# Minibinder variants against a Pyricularia DUF7053 protein

The target was a DUF7053 domain-containing protein from Pyricularia.

Target sequence: MVAQMTIEVSYPLPPDLPPSAVLAALHTSYEPLMKPHPFQKGFKRRPLSVDEVVDDPFFRADGRKLESYEVSDRIPILPGVHKDITVPAVFQSFDGGVRCRADAPGGVRIWSVYEPRKAAAAGGESGGAGFELHETAVIECSAIFKRFVAKNFETSHRENLKGIVGLLADMHRQGEKRGVLTGM

Starting binder sequence: NELLRRLNREGEALIDAKREVAARGLADSDEGKRIMEDLMNTLIRRALAVRGNPEAYEMIKSFSRRLAAP

A model of the two together, with the target as the first chain:
Amino acid sequence: MVAQMTIEVSYPLPPDLPPSAVLAALHTSYEPLMKPHPFQKGFKRRPLSVDEVVDDPFFRADGRKLESYEVSDRIPILPGVHKDITVPAVFQSFDGGVRCRADAPGGVRIWSVYEPRKAAAAGGESGGAGFELHETAVIECSAIFKRFVAKNFETSHRENLKGIVGLLADMHRQGEKRGVLTGM
Amino acid sequence: NELLRRLNREGEALIDAKREVAARGLADSDEGKRIMEDLMNTLIRRALAVRGNPEAYEMIKSFSRRLAAP
């Protein structure tokens, strides 16, 4: 028996990170979507077959090239004891963002859409319209785990989104600092 | 329908490019590898576009397997 849940989470972009820079970075490399994960040990490109994706309506013919990665995680179980897992992930860029499907052990599947967006402003000039990275995520899991997943899913994905924005901001600042130094 | 025509034209151009690169002896070059990856990806996207038509869907899957064979 399978349970499915949907969340929408957002995290604000700092003022020095424009949404166009977020989009360009994510369309150039999916590393920022994988690297901030707390137990991630590495990831590598993997080949993708038609049969892996064709029956999933999540992926679109009018999207861009699909790319697949194998994400390696090392999960701590006890002090000094770890469990290594692999998570295949399939990414597809589209004009407004990136789609990702991840398959975790135990029959867990996550469909995520990442989009930079104009943040819901308070409506004042001093509050100025900012920008955010938005994620819509659907998780499918065994019904046995439904309550645990429902309790933790939104918080876990908000924490991941914070890490992603942090990395993108750091990458952007490094690029600007190099430009300033080389322009001396 | 317009999307599928575009994907088909892209696929045909990539088949031609693959033949041209092979004729130049560059199939194993970075250029040849990129062309093959792009061709496989057009097959994925074309399959997504026609998945409501079982005959077209199976034809694309069959071609994809032949293309990947040694």

All structures were generated by a model, and all effects on binding were predicted from them rather than measured.

## Along binder helix 2

Trial 1 combined E37->Q and L48->R. Binder E37 had formed salt bridges with target R45 and K65, while binder L48 lay against target V54, F59, R60 and A61. The predicted interaction lost strength against the starting design, which remained the current lead. The variant could not be placed reliably. Removing a paired charge or burying a new one could each have been costly.

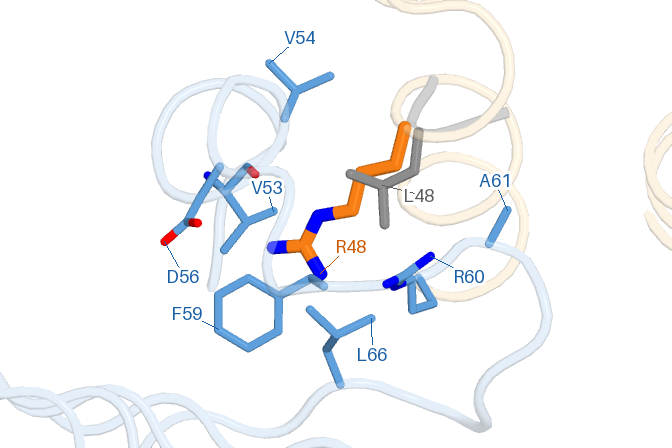
L48->R laid onto the earlier pose near target V54, F59 and A61, with the old side chain gray, the new one orange and target residues blue. Dashes in these pictures mark polar contacts in a single prediction; the description keeps to bonds found in a majority of the models.

Trial 2 made N41->D and R45->K. Binder N41 had touched target K65 and hydrogen-bonded to the L66 backbone, while binder R45 only grazed that loop. The pair left the predicted association about the same and was not kept. D41 preserved both contacts, and K45 reached target A61 and the G63 and R64 backbone. Lost contacts with target F59 and R60 may have offset this.

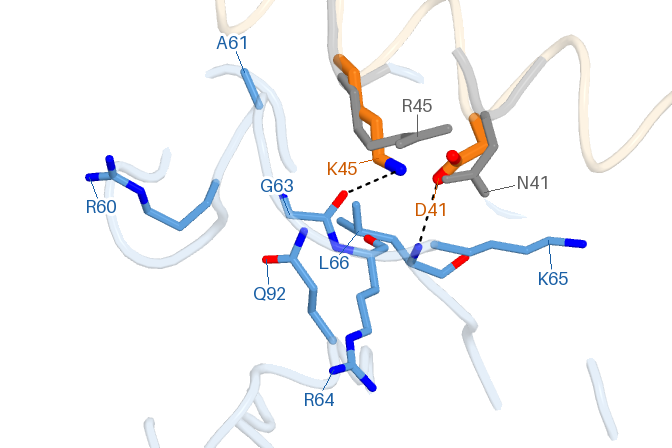
R45->K and N41->D beside target A61, G63, R64, K65 and L66.

Trial 3 made A49->T, where the alanine had only brushed target A61. Predicted recognition roughly equalled that of the current lead, so alanine stayed. Threonine was just as peripheral, which probably explained the indifference.

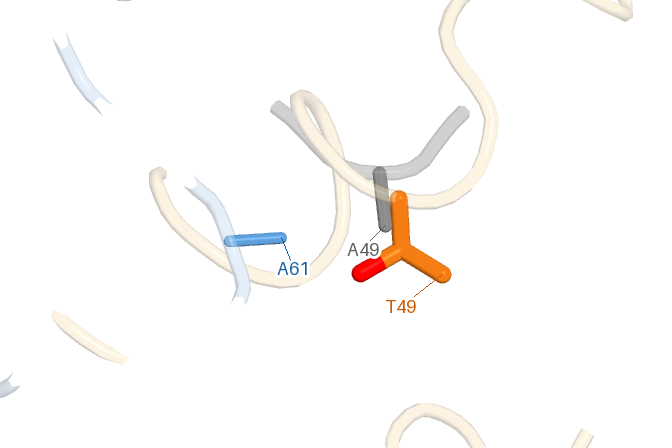
A49->T near target A61.

## Where helices 2 and 3 meet target V50 and V54

Trial 4 paired M40->Q with S64->A. Binder M40 had no stable partner, and S64, on helix 3, lightly touched target V50. Predicted binding rose, and the variant became the current lead. A64 settled against target V50, while Q40 skimmed target L48 and V50. Neither replacement could be credited separately.

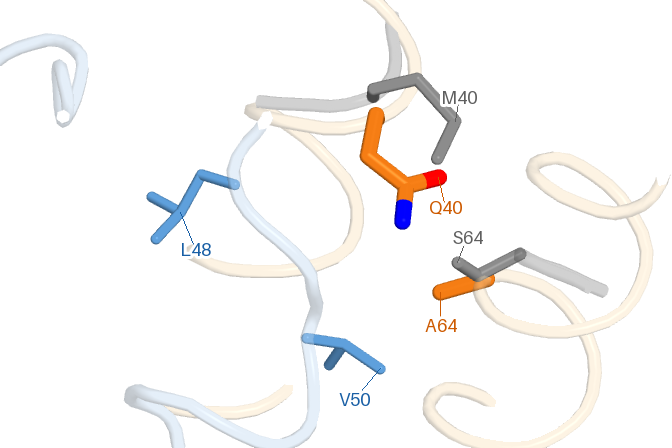
S64->A and M40->Q with target L48 and V50.

Trial 5 introduced L48->F and A64->F. The leucine had rested on target V54 and F59 through A61, and the alanine on target V50. The modelled interaction was far weaker than the current lead's, and no dependable arrangement emerged. One or both rings may have been too bulky for these sites.

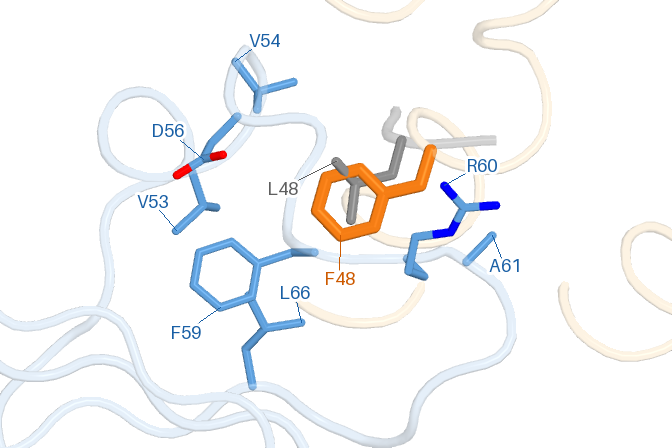
L48->F among target V54, F59, R60 and A61.

Trial 6 made R65->Y on helix 3, where the arginine had formed a salt bridge with target D51. Relative to the current lead, this weakened the predicted association. Tyrosine found no lasting contact, suggesting that the target's aspartate was better served by a flexible, positive partner.

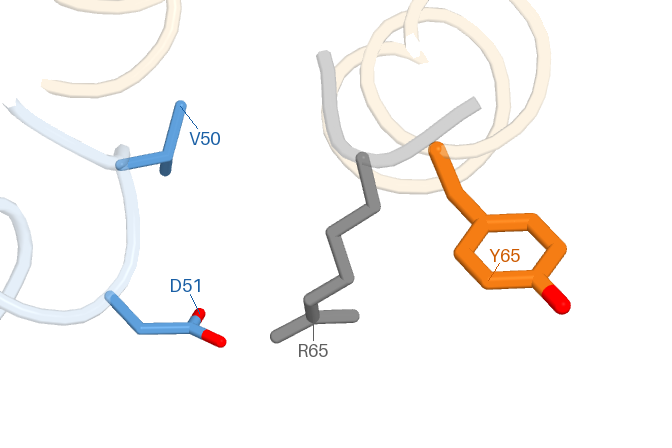
R65->Y near target V50 and D51.

Trial 7 tested Y57->R, also on helix 3. The tyrosine had leaned on target V54 and hydrogen-bonded to its backbone and to target D55. Predicted recognition was poorer than in the current lead. Arginine formed a salt bridge with D55 but left V54, and binder R51 lost its bond to the V54 backbone. An exposed charge pair, which competes with water, apparently did not repay those losses.

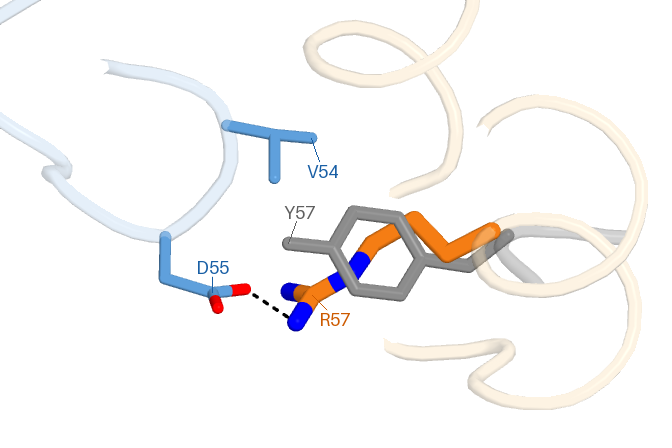
Y57->R beside target V54 and D55.

Trial 8 made Q40->L on helix 2, where glutamine had skimmed target L48 and V50. Predicted binding hardly moved, and Q40 stayed. Leucine made the same marginal contacts, probably burying too little surface for its hydrophobicity to help.

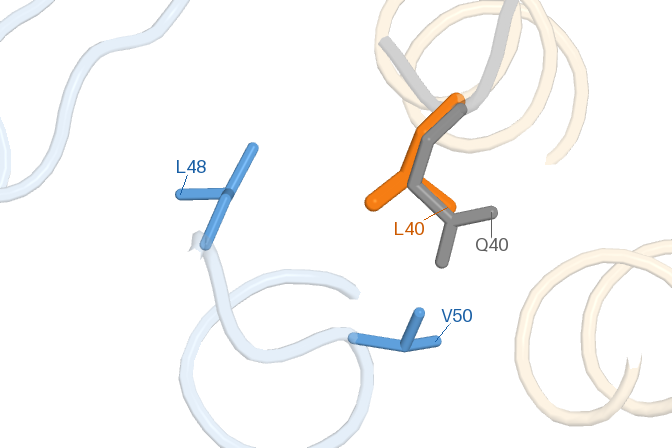
Q40->L with target L48 and V50.

## Around the target loop from F59 to L66

Trial 9 combined R45->M and A64->W. In the current lead, binder R45 lay against target L66, and A64 against target V50. The predicted interaction lost much of its strength. With no trustworthy placement, the cause was uncertain, though tryptophan could plausibly have crowded target V50.

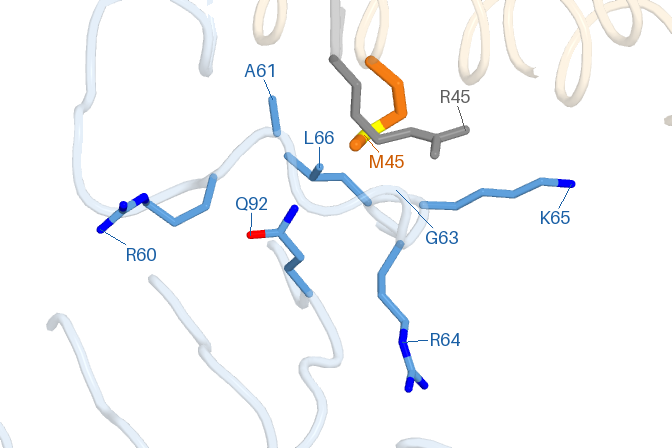
R45->M near target A61, G63, R64 and L66.

Trial 10 made L3->H, R45->I and Y57->W. Binder L3, on helix 1, had touched target A61 and D62; binder R45 had met target L66, and Y57 target V54 and D55. Together the replacements greatly weakened the predicted association. The complex was too uncertain for its contacts to explain why.

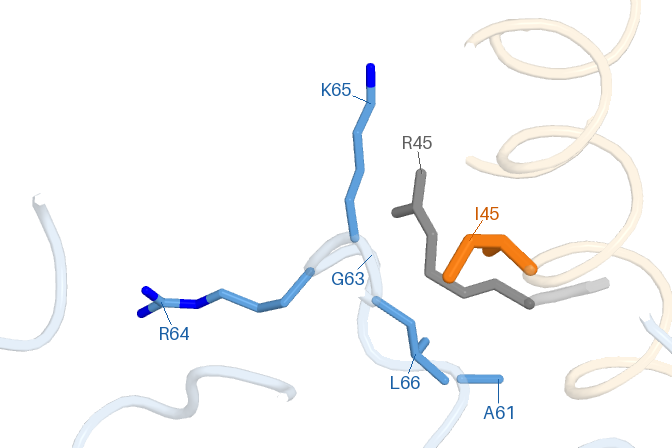
R45->I beside target A61, R64 and L66.

Trial 11 paired E37->D with I44->T on helix 2. Binder E37 had bridged target R45 and K65, while I44 sat against target L48, V50 and V53. Predicted recognition was far poorer than in the current lead. D37 lost both salt bridges and bonded to the backbone of target L48. T44 kept its nonpolar neighbours but offered them a smaller, more polar surface. Either change might have hurt.

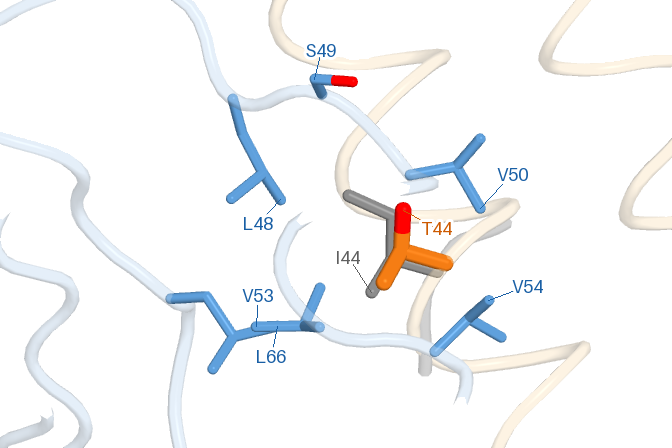
I44->T among target L48, V50 and V53.

Trial 12 made E37->D alone, shortening the partner of target R45 and K65. Predicted binding stayed about level, and E37 was retained. This time aspartate held both salt bridges. That pointed to I44->T, alone or in combination with D37, as the source of the preceding loss.

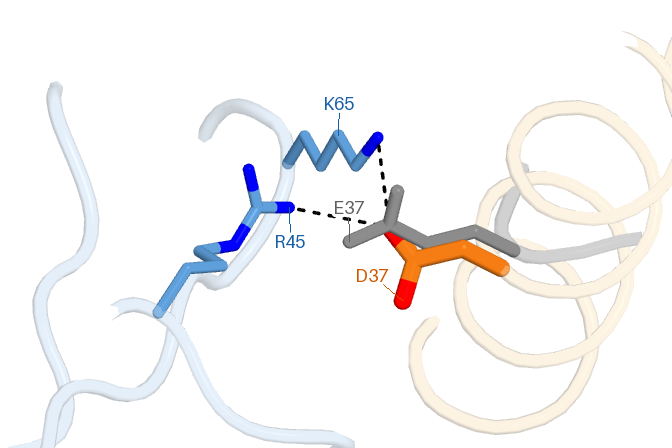
E37->D with target R45 and K65.

Trial 13 made L48->M, at the binder position facing target V54, F59, R60 and A61. The predicted interaction gained strength, and this variant became the current lead. Methionine exchanged target R60 for V53 and kept the other contacts. Its flexible, unbranched, nonpolar chain may have fitted this surface more easily than leucine, a ring or a charged group.

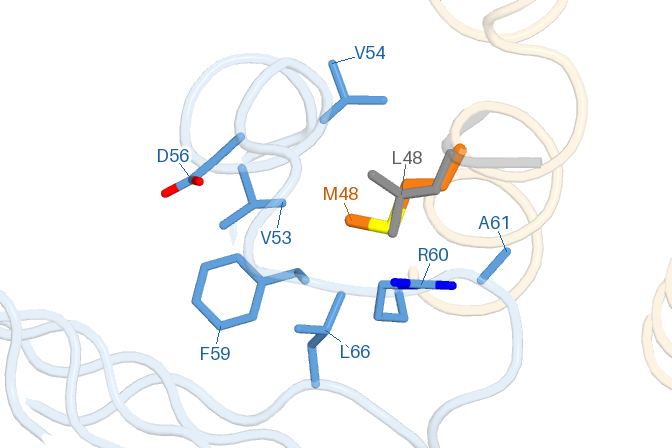
L48->M among target V53, V54, F59 and A61.

Trial 14 combined R45->H, V50->N and Y57->V. Binder R45 had touched target A61, R64 and L66, binder V50 had no regular partner, and Y57 had engaged target V54 and D55. The set strengthened the predicted association and was carried forward. H45 lay against target A61 and G63 and hydrogen-bonded to the G63 and R64 backbone. N50 stayed off the interface, V57 kept the packing on target V54, and binder L3 disengaged. Histidine may have suited the loop's exposed backbone, but its contribution was not isolated.

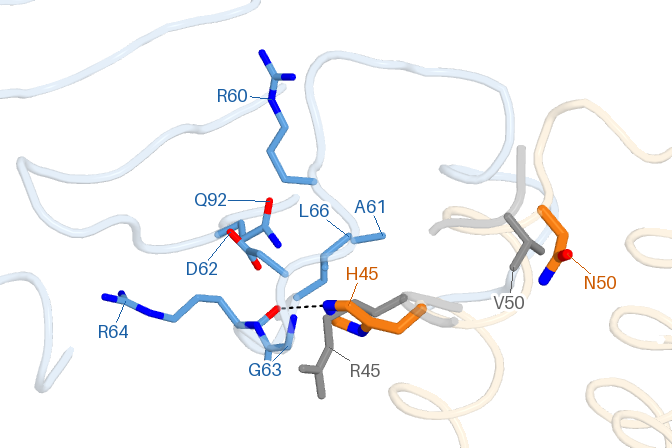
R45->H and V50->N, shown with target A61, G63 and R64.

## The nonpolar patch at target V50, V53 and V54

Trial 15 made A64->S, restoring the starting residue where alanine now only grazed target V50. Predicted recognition improved, and the variant became the current lead. Serine both touched V50 and hydrogen-bonded to its backbone, while binder I44 and I60 gained packing. The starting serine had lacked that bond, so the hydroxyl's value probably depended on the surrounding replacements.

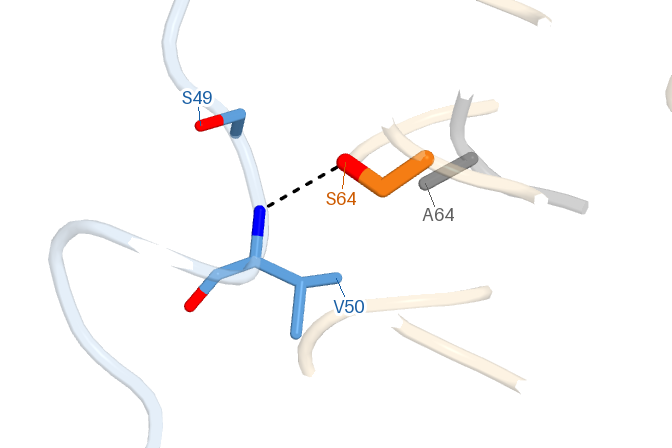
A64->S beside target S49 and V50.

Trial 16 introduced M48->W, A49->L and V57->A. Binder M48 had contacted target F59 through A61, A49 had brushed target A61, and V57 had covered target V54. Predicted binding fell sharply, and the model settled on no convincing complex. Crowding by the larger residues or lost packing at position 57 could have contributed.

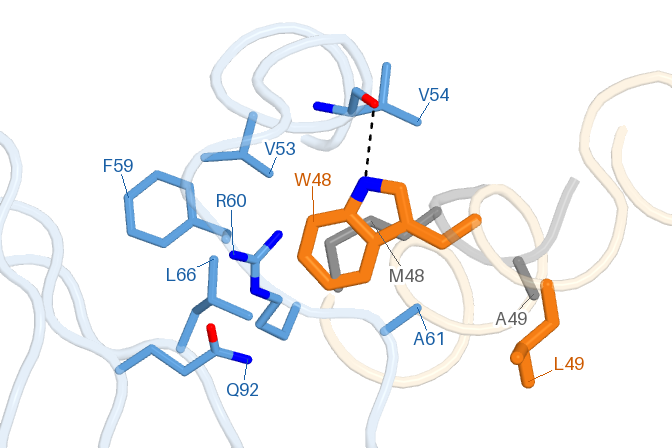
M48->W and A49->L near target V54, F59, R60 and A61.

Trial 17 made I44->Y, where isoleucine had nestled among target L48, S49, V50, V53 and L66. The modelled interaction was much weaker than the current lead's. Tyrosine touched target V53, V54 and L66 but abandoned L48 through V50, and binder M48 lost target F59. The site appeared to need a compact, nonpolar residue, consistent with the threonine result.

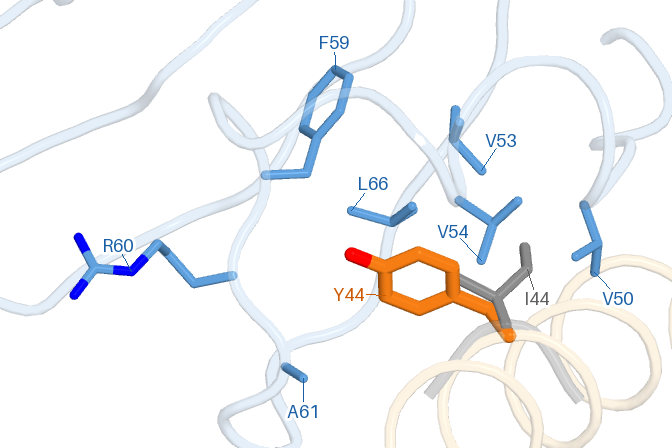
I44->Y among target V50, V53, V54 and L66.

Trial 18 combined H45->Y, A47->I and R65->Y. Binder H45 had bonded to the backbone of target G63 and R64, A47 had touched target V54, and R65 had paired with target D51. The replacements greatly weakened the predicted association. Yet Y45 kept those bonds and added target K65, I47 added target V50, and Y65 hydrogen-bonded to D51. The missing salt bridge may have mattered, but the contacts did not explain so large a fall.

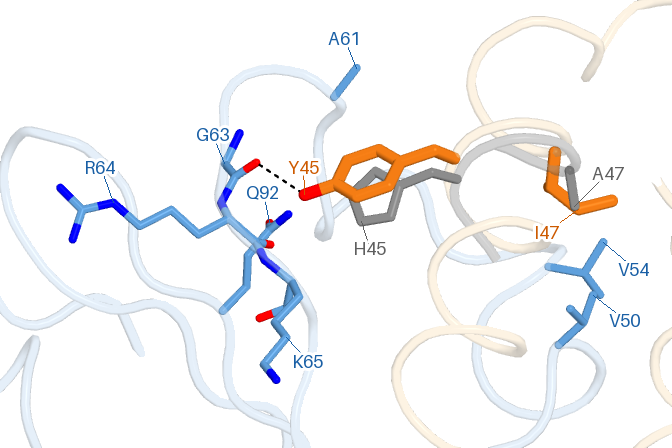
H45->Y and A47->I with target V50, V54, G63, R64 and K65.

## The whole interface

The best design came from trial 15 and was predicted to bind far better than the start. It carried M40->Q, R45->H, L48->M, V50->N and Y57->V.

Final binder sequence: NELLRRLNREGEALIDAKREVAARGLADSDEGKRIMEDLQNTLIHRAMANRGNPEAVEMIKSFSRRLAAP

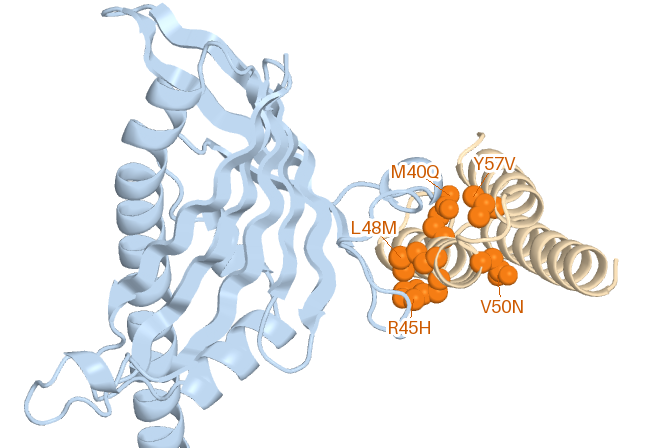
The final complex, with the target pale blue, the binder pale orange and side chains that differ from the start as orange spheres.

The predictions favored a closely fitted nonpolar centre: binder I44 against target L48, V50 and V53, flexible M48 against target F59 through A61, and a residue at binder position 57 that kept its packing on target V54. Around it, binder N41, H45, R51 and the small S64 hydrogen-bonded to the target backbone. At the edges, they favored acids at binder positions 37 and 38, facing target R45 and K65, and arginine at binder position 65, facing target D51.

Binder positions 40 and 49 tolerated modest changes. The clearest replacements to avoid were tyrosine at 44 or 65 and arginine at 57. Threonine at 44, arginine at 48 and aromatic rings at 48 or 64 also fared poorly in the predictions, although each was tested only alongside other replacements.